How does a binder cover exposed aromatic rings while also satisfying the charged side chains around them? That is the problem posed by this site on a bacterial ASCH domain-containing protein, and the binder here is a nanobody. All structures and binding outcomes below are predicted, and none has been measured.

The target sequence is MKQATSPSVWWFEKNKEELPKVGDIAIVTDWNGNPKAIIRTTKVEIVKYKDITPEYAQLEGEGNKTLEYWKKVHWDYYTEEMNKFGEKPNEEMKIVCEYFETIW

The starting nanobody is QVQLQESGGGLVQPGGSLRLSCAASGSIFVIFSNGWYRQPPGKQREWVATIRSSGSTNYADSVKGRFAISRDNAKNTVYLQMNDLKPEDTAVYYCNARGLGGGSWGQGTQVTVSS

Backbone model:
Amino acid sequence: MKQATSPSVWWFEKNKEELPKVGDIAIVTDWNGNPKAIIRTTKVEIVKYKDITPEYAQLEGEGNKTLEYWKKVHWDYYTEEMNKFGEKPNEEMKIVCEYFETIW
Amino acid sequence: QVQLQESGGGLVQPGGSLRLSCAASGSIFVIFSNGWYRQPPGKQREWVATIRSSGSTNYADSVKGRFAISRDNAKNTVYLQMNDLKPEDTAVYYCNARGLGGGSWGQGTQVTVSS
């Protein structure tokens, strides 16, 4: 079960969007626009890609929950996103580790 | 995962208007913000406008006062109203959603401003 999300700081800079903050609310929506749940951001940490831990990968819950899987999926994701703007990821890039909980 | 589909592009004369639509669909999803981007011929993709789930908006300087982003939550659709179009607005326009599962992009819709 996914309990965190990992956008890059790069993405927020490209969108001129403020980083997420504790207390931020988002609505989980079905395909018809009906709310199904509410999540709240509980913690935000900035961590370099190379410093992402096995514990964090397990918490985010992607695939088999290993760091190896986490790194493969996220590297491909960041590469695809950054390539659209003529840029490339690197191991020193900053990741927004955004944690949340379901409150409704 | 959310899927996005743009529509509303076309050929328009300078000074004209178009409204682009970006419909979201798929299984259960979470969207924190929506954006419009464009890729002019021979150039890299560039940011145009953002609307956050709160309703707040932001625009690139080149489109301020001419473009308006809006969202219809009941239809899960984001719009880009483009007024006073100029030849330099010619591009493929892409919508984007930043959500829990990462970012999603539409396929793009061509806007051509030419006399």

Numbering runs sequentially along each chain, without an antibody scheme. Substituted residues belong to the nanobody, and the residues they touch belong to the target. Each design is compared with its parent, the best design so far.

Phe32, in CDR1, rests against the target's Ala26 and Ile39, so what follows from Phe32 to His? Binding becomes far less likely, by the model, and no reliable pose emerges. A smaller, more polar ring probably suits this hydrophobic patch poorly.

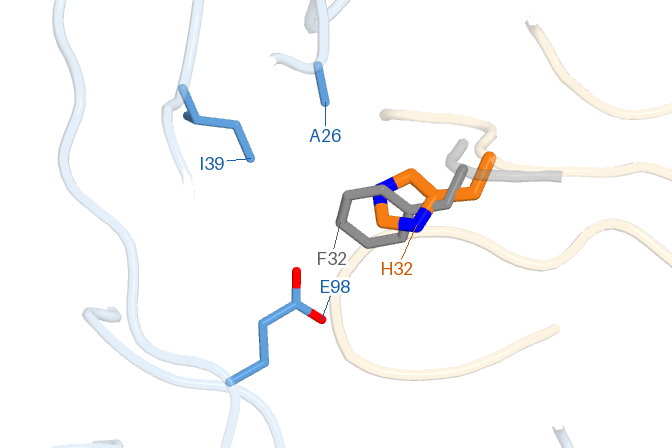
Phe32 to His near the target's Ala26, Ile39 and Glu98, with the old side chain gray, the new one orange and target residues blue. Only one of the repeated predictions is pictured each time, with dashes for its possible hydrogen bonds; a bond that most other predictions lack is treated as absent in the text.

What about Phe29 to Leu with Arg98 to Ser? Phe29 lies against Thr29, their backbones hydrogen-bonded, while Arg98 in CDR3 touches Trp11 and Phe12 and forms a salt bridge with Glu17. The model finds this design much less likely to bind and cannot place it confidently. Serine can replace neither arginine's reach nor its charge, though Leu29 may share the blame.

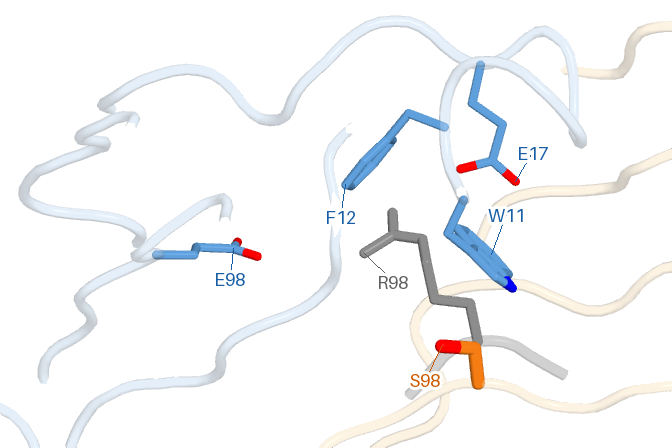
Arg98 to Ser beside the target's Trp11, Phe12, Glu17 and Glu98.

Ser27 grazes Thr29 and Trp31, and Ser33 hydrogen-bonds to Glu17. How do Ser27 to Tyr and Ser33 to Pro fare? The predicted chance of binding falls sharply, leaving the pose uncertain. Proline removes a hydroxyl and constrains CDR1, a plausible cause that cannot be separated from the tyrosine.

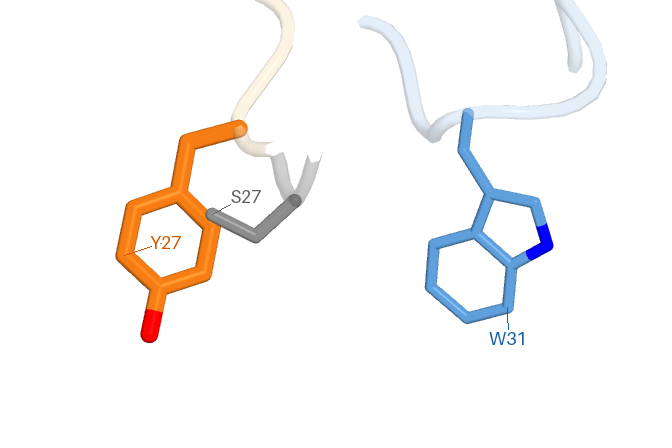
Ser27 to Tyr near the target's Trp31, overlaid on the parent's pose.

Suppose Ile28 to Thr accompanies Arg98 to Tyr? Ile28 only brushes Val28, Thr29 and Asp30, whereas Arg98 has its aromatic contacts and salt bridge. The design is less likely to bind, by the model, and lacks a dependable pose. Losing the positive charge beside Glu17 is again a suspect.

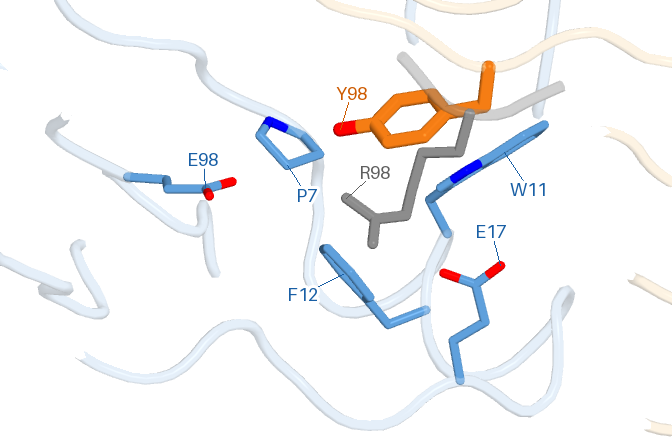
Arg98 to Tyr among the target's Pro7, Trp11, Phe12, Glu17 and Glu98.

In CDR3, Asn96 touches Trp11 and Gly102 hardly meets Tyr77. What do Asn96 to Tyr and Gly102 to Trp accomplish? The modelled likelihood of binding stays about the same. Tyr96 still touches Trp11, and Trp102 lies against His74 and Tyr77, but the added contact brings no net benefit.

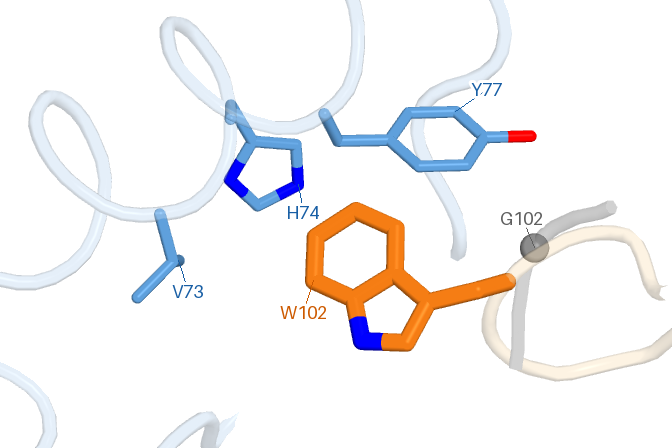
Gly102 to Trp beside the target's Val73, His74 and Tyr77.

Ile28 makes only glancing contact, and Asn58 in CDR2 hydrogen-bonds to the backbone of Lys16. What happens with Ile28 to Asp and Asn58 to Lys? This design is far more likely to bind, by the model, and becomes the parent. Asp28 forms a salt bridge with Lys36, while Lys58 keeps the backbone bond and also lies along Lys16. Elsewhere, the nanobody's Thr50 gains hydrogen bonds to Asn15, and its Phe32 reaches the target's Phe100. The new charge pair probably helps, although neither substitution is tested alone.

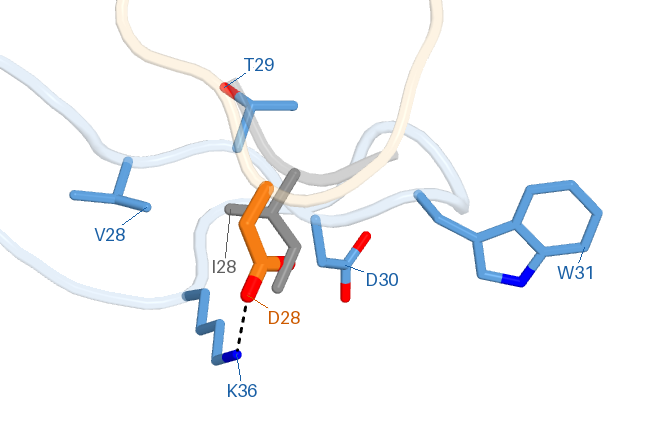
Ile28 to Asp near the target's Val28, Thr29, Asp30, Trp31 and Lys36.

Gly103 hydrogen-bonds through its backbone to Tyr77, so what does Gly103 to Leu do? Binding is more likely in the model, and the leucine is carried forward. It preserves the bond and nestles against Trp11, Tyr77 and Glu81. Covering that largely aromatic surface apparently outweighs the nanobody's lost contacts, from Arg98 to Trp11 and from Gln44 to Gly86.

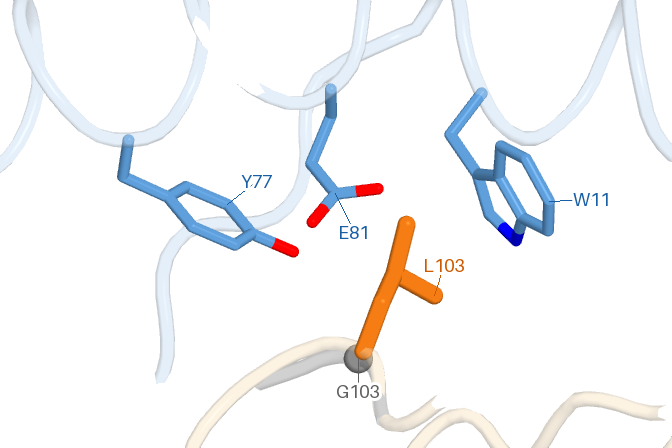
Gly103 to Leu against the target's Trp11, Tyr77 and Glu81.

With Phe32 now touching Ala26, Ile39 and Phe100, what comes of Phe32 to Ile? The model makes binding much less likely. Ile32 holds no steady contact, and the nanobody's Asp28, Phe29 and Ser33 also lose interactions. Together with the histidine result, this suggests that the patch needs both size and hydrophobicity.

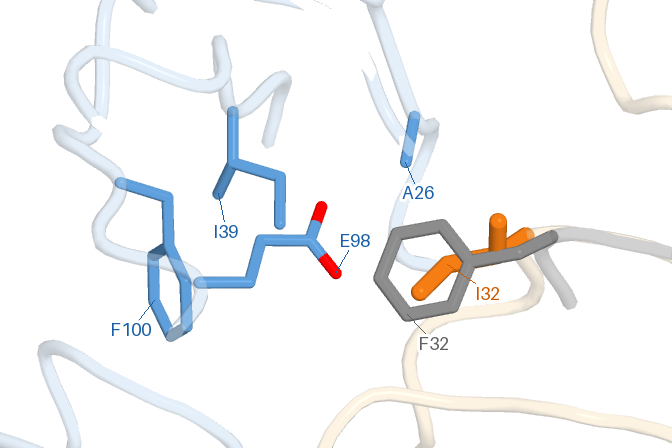
Phe32 to Ile facing the target's Ala26, Ile39, Glu98 and Phe100.

How do Ser53 to Asn, Leu100 to Ile and Gly101 to Asp work out together? Ser53 skims Ile25, Leu100 touches Phe100 and bonds through its backbone to Thr5, and Gly101 has no stable partner. By the model, the result is more likely to bind, making it the new parent. Asn53 hydrogen-bonds to the backbone of Ile25, Ile100 adds packing on Met1 and Lys2 and a backbone bond to Lys2, and Asp101 forms a salt bridge with Lys2. A better hold on the target's N-terminus may contribute, but the credit cannot be divided.

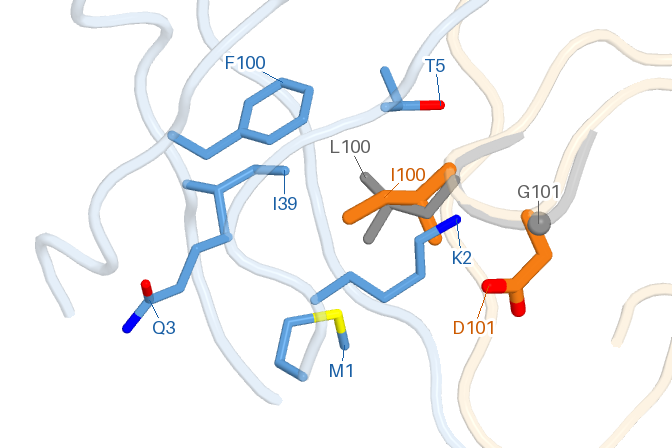
Leu100 to Ile and Gly101 to Asp near the target's Met1, Lys2, Thr5, Ile39 and Phe100.

Asn53 bonds to Ile25, Asp101 pairs with Lys2, and Arg98 now touches Phe12 and bridges Glu17 and Glu98. What results from Asn53 to Ile, Arg98 to Phe and Asp101 to Tyr? Predicted binding becomes far less likely. Ile53 loses steady contact, Phe98 settles against Pro7, Trp11 and Phe12, and Tyr101 merely leans on Lys2. The nanobody's Val30 and Phe32 also leave Ile39. Aromatic packing seems a poor exchange for the polar pairings.

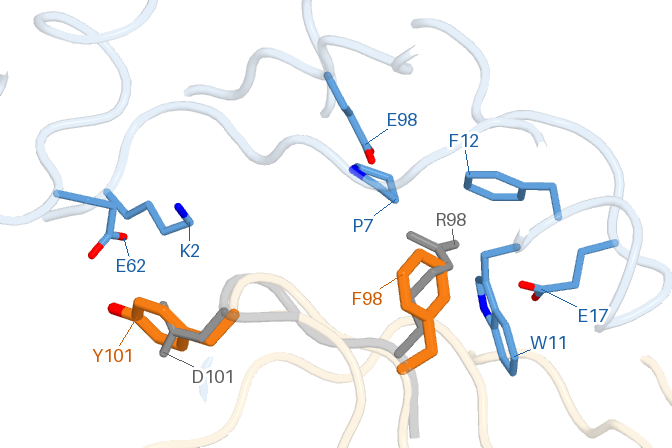
Arg98 to Phe and Asp101 to Tyr among the target's Lys2, Trp11, Phe12, Glu17 and Glu98.

What of Phe29 to Tyr, Thr50 to Val and Leu103 to Pro? The old residues engage Thr29, Asn15 and the surface around Tyr77, respectively. This design is less likely to bind, according to the model. Tyr29 keeps its contacts, but Val50 trades hydrogen bonds to Asn15 for packing on Glu17, and Pro103 loses the backbone bond to Tyr77. The nanobody's Lys58 leaves Lys16, and its Asp101 nears the like-charged Glu62. Any of these shifts could contribute.

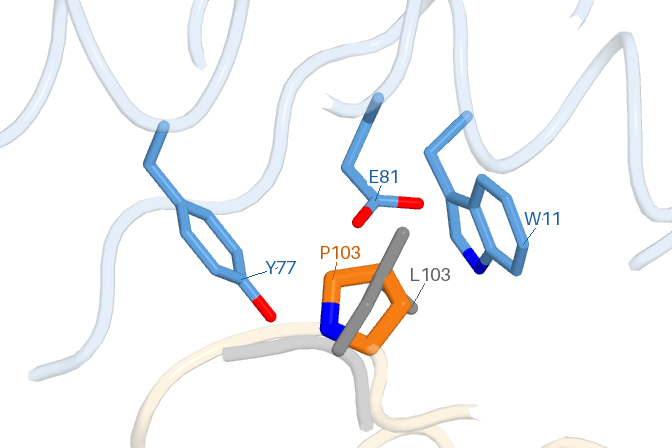
Leu103 to Pro beside the target's Trp11, Tyr77 and Glu81.

Asn96 touches Trp11, and Ile100 contacts Met1, Lys2, Thr5 and Phe100. Where do Asn96 to Tyr and Ile100 to Leu lead? The modelled chance of binding drops. Tyr96 gains a hydrogen bond to Asn15, but Leu100 misses Met1, and the nanobody's Asp101 again approaches Glu62. Since Tyr96 appeared earlier without net harm, suspicion leans toward leucine.

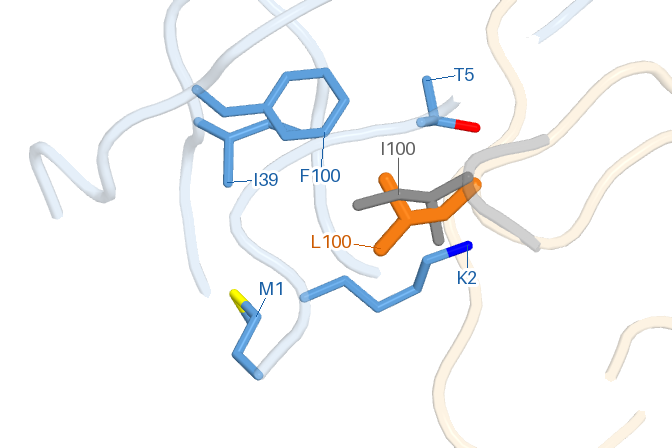
Ile100 to Leu near the target's Met1, Lys2, Thr5 and Phe100.

What if Ser33 to Leu joins Ile100 to Tyr, altering the partners of Glu17 and the target's N-terminus? The model rates binding far less likely and offers no trustworthy pose. Leucine's side chain cannot hydrogen-bond to Glu17, and either larger residue might crowd the interface.

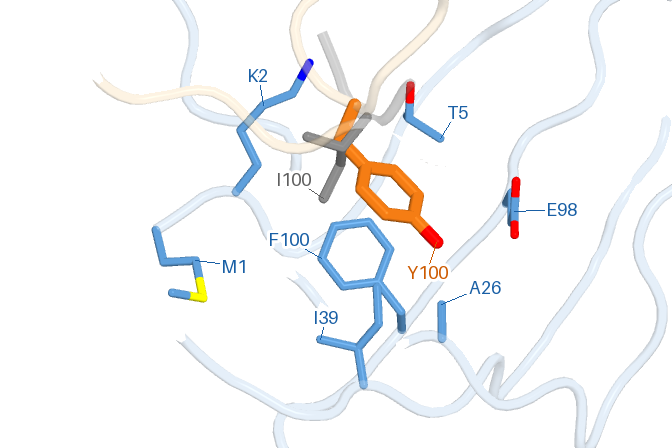
Ile100 to Tyr near the target's Met1, Lys2, Thr5, Ile39 and Phe100.

Ile100 holds the target's N-terminus, and Leu103 covers Trp11, Tyr77 and Glu81. How does Ile100 to Leu fare with Leu103 to Pro? The pair is less likely to bind, by the model. Backbone bonds survive, but Leu100 stops packing on Met1 and Lys2, and Pro103 leaves Glu81. The nanobody's Asp101 also sits near Glu62, so a less favorable CDR3 arrangement may be responsible.

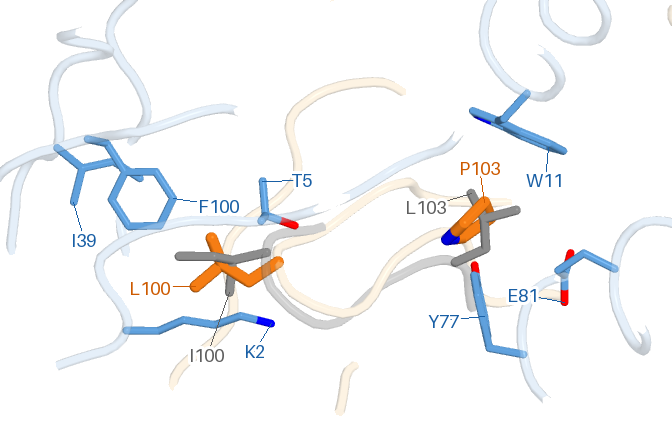
Ile100 to Leu and Leu103 to Pro with the target's Lys2, Thr5, Trp11, Tyr77, Glu81 and Phe100.

Ser27 scarcely touches Trp31, so what is the effect of Ser27 to Ile? The prediction is essentially unchanged. Ile27 only brushes Thr29 and Trp31, probably too peripheral to matter.

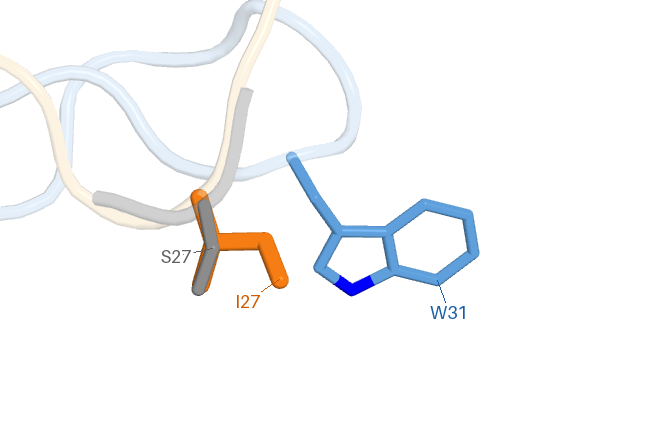
Ser27 to Ile near the target's Trp31.

And Ser33 to Asn, where the serine hydrogen-bonds to Glu17? Binding is much less likely, by the model. Asn33 retains the bond, yet the nanobody's Trp47 and Thr50 stop packing on Asn15, and its Arg52 leaves Glu17. The position appears to have little spare room, which also fits the proline and leucine designs.

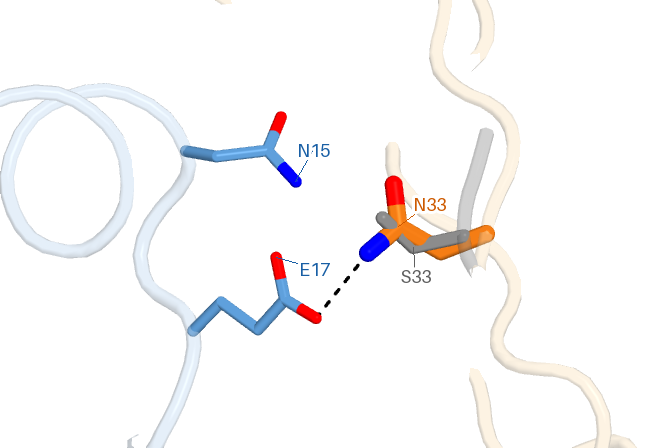
Ser33 to Asn beside the target's Asn15 and Glu17.

Val30 touches Val28 and Ile39, Arg52 lies against Glu17, and Leu103 sits by Tyr77. What do Val30 to Tyr, Arg52 to Tyr and Leu103 to Phe produce? The design is far less likely to bind in the model, which finds no convincing pose. Crowding by the rings is possible, but no single cause can be identified.

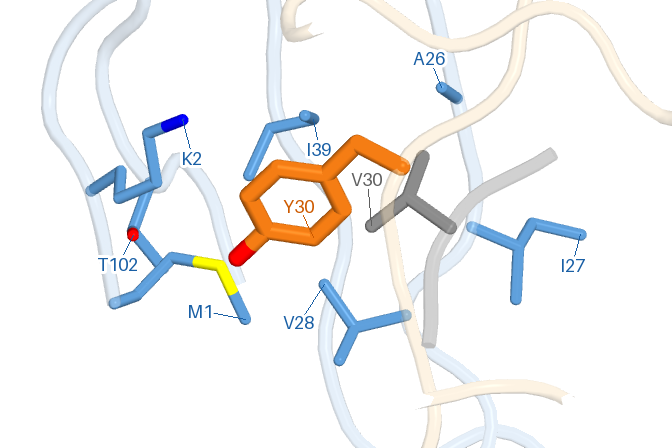
Val30 to Tyr near the target's Ala26, Val28 and Ile39, overlaid on the parent's pose.

What does Arg52 to Lys do at that same contact with Glu17? It leaves the predicted likelihood of binding about level. Lys52 still touches Glu17 and adds a hydrogen bond to the backbone of Glu18, suggesting that either long, positive side chain serves.

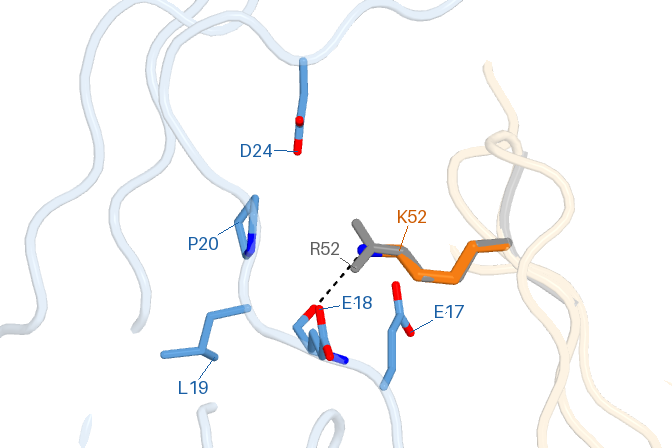
Arg52 to Lys beside the target's Glu17 and Glu18.

Ile100 packs against Met1, Lys2 and Phe100, so how does Ile100 to Thr compare? By the model, it is about as likely to bind. Thr100 keeps the backbone bonds to Lys2 and Thr5 but packs only on Phe100. Threonine and isoleucine both branch at the beta carbon, unlike leucine, so their influence on the backbone may matter more than packing.

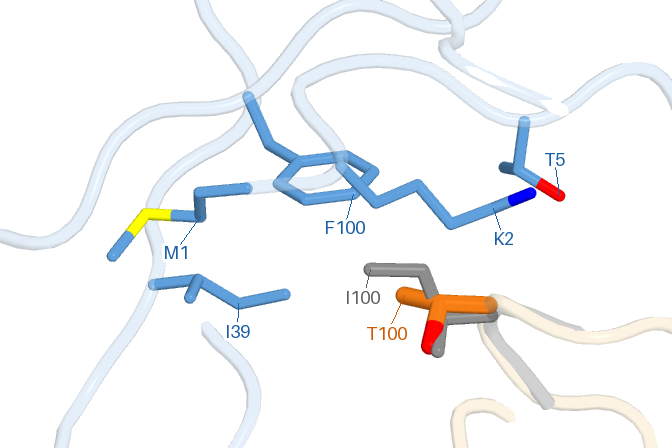
Ile100 to Thr near the target's Met1, Lys2, Thr5 and Phe100.

The best design overall carries Asp28, Asn53, Lys58, Ile100, Asp101 and Leu103. It has a confidently predicted interface and, by the model, is far more likely to bind than the starting nanobody.

Its sequence is QVQLQESGGGLVQPGGSLRLSCAASGSDFVIFSNGWYRQPPGKQREWVATIRNSGSTKYADSVKGRFAISRDNAKNTVYLQMNDLKPEDTAVYYCNARGIDGLSWGQGTQVTVSS

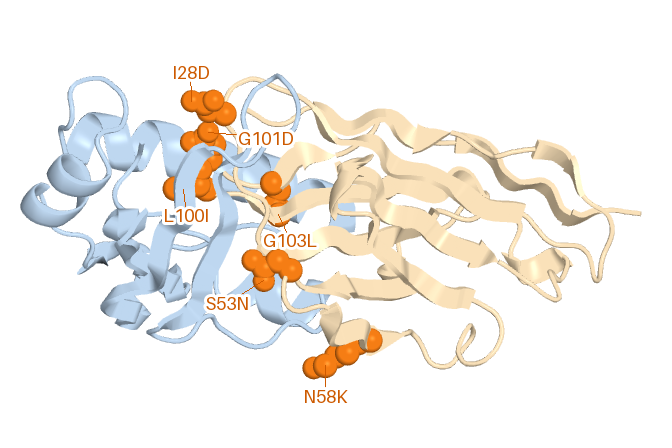
The final complex, with the target pale blue, the nanobody pale orange and side chains that differ from the start as orange spheres.

For this target, the predictions favor hydrophobic cover joined to well-placed charges. On the nanobody, that means phenylalanine at 32 against the target's Ala26, Ile39 and Phe100, leucine at 103 against Trp11 and Tyr77, and a small serine at 33 beside Glu17. The framework's Tyr37, Trp47 and Trp105, never varied, complete the cover over the target's Trp11, Asn15 and Phe85.

With less certainty, since these positions mostly change in groups, the predictions favor arginine at 98 facing Glu17 and Glu98, aspartates at 28 and 101 facing Lys36 and Lys2, and a beta-branched residue at 100. Hydrogen-bonding side chains at 50, 53 and 58 meet Asn15 and the target's backbone, and either arginine or lysine suits 52. The changes to avoid are shrinking residue 32, enlarging residue 33 and trading charge pairs for aromatic bulk.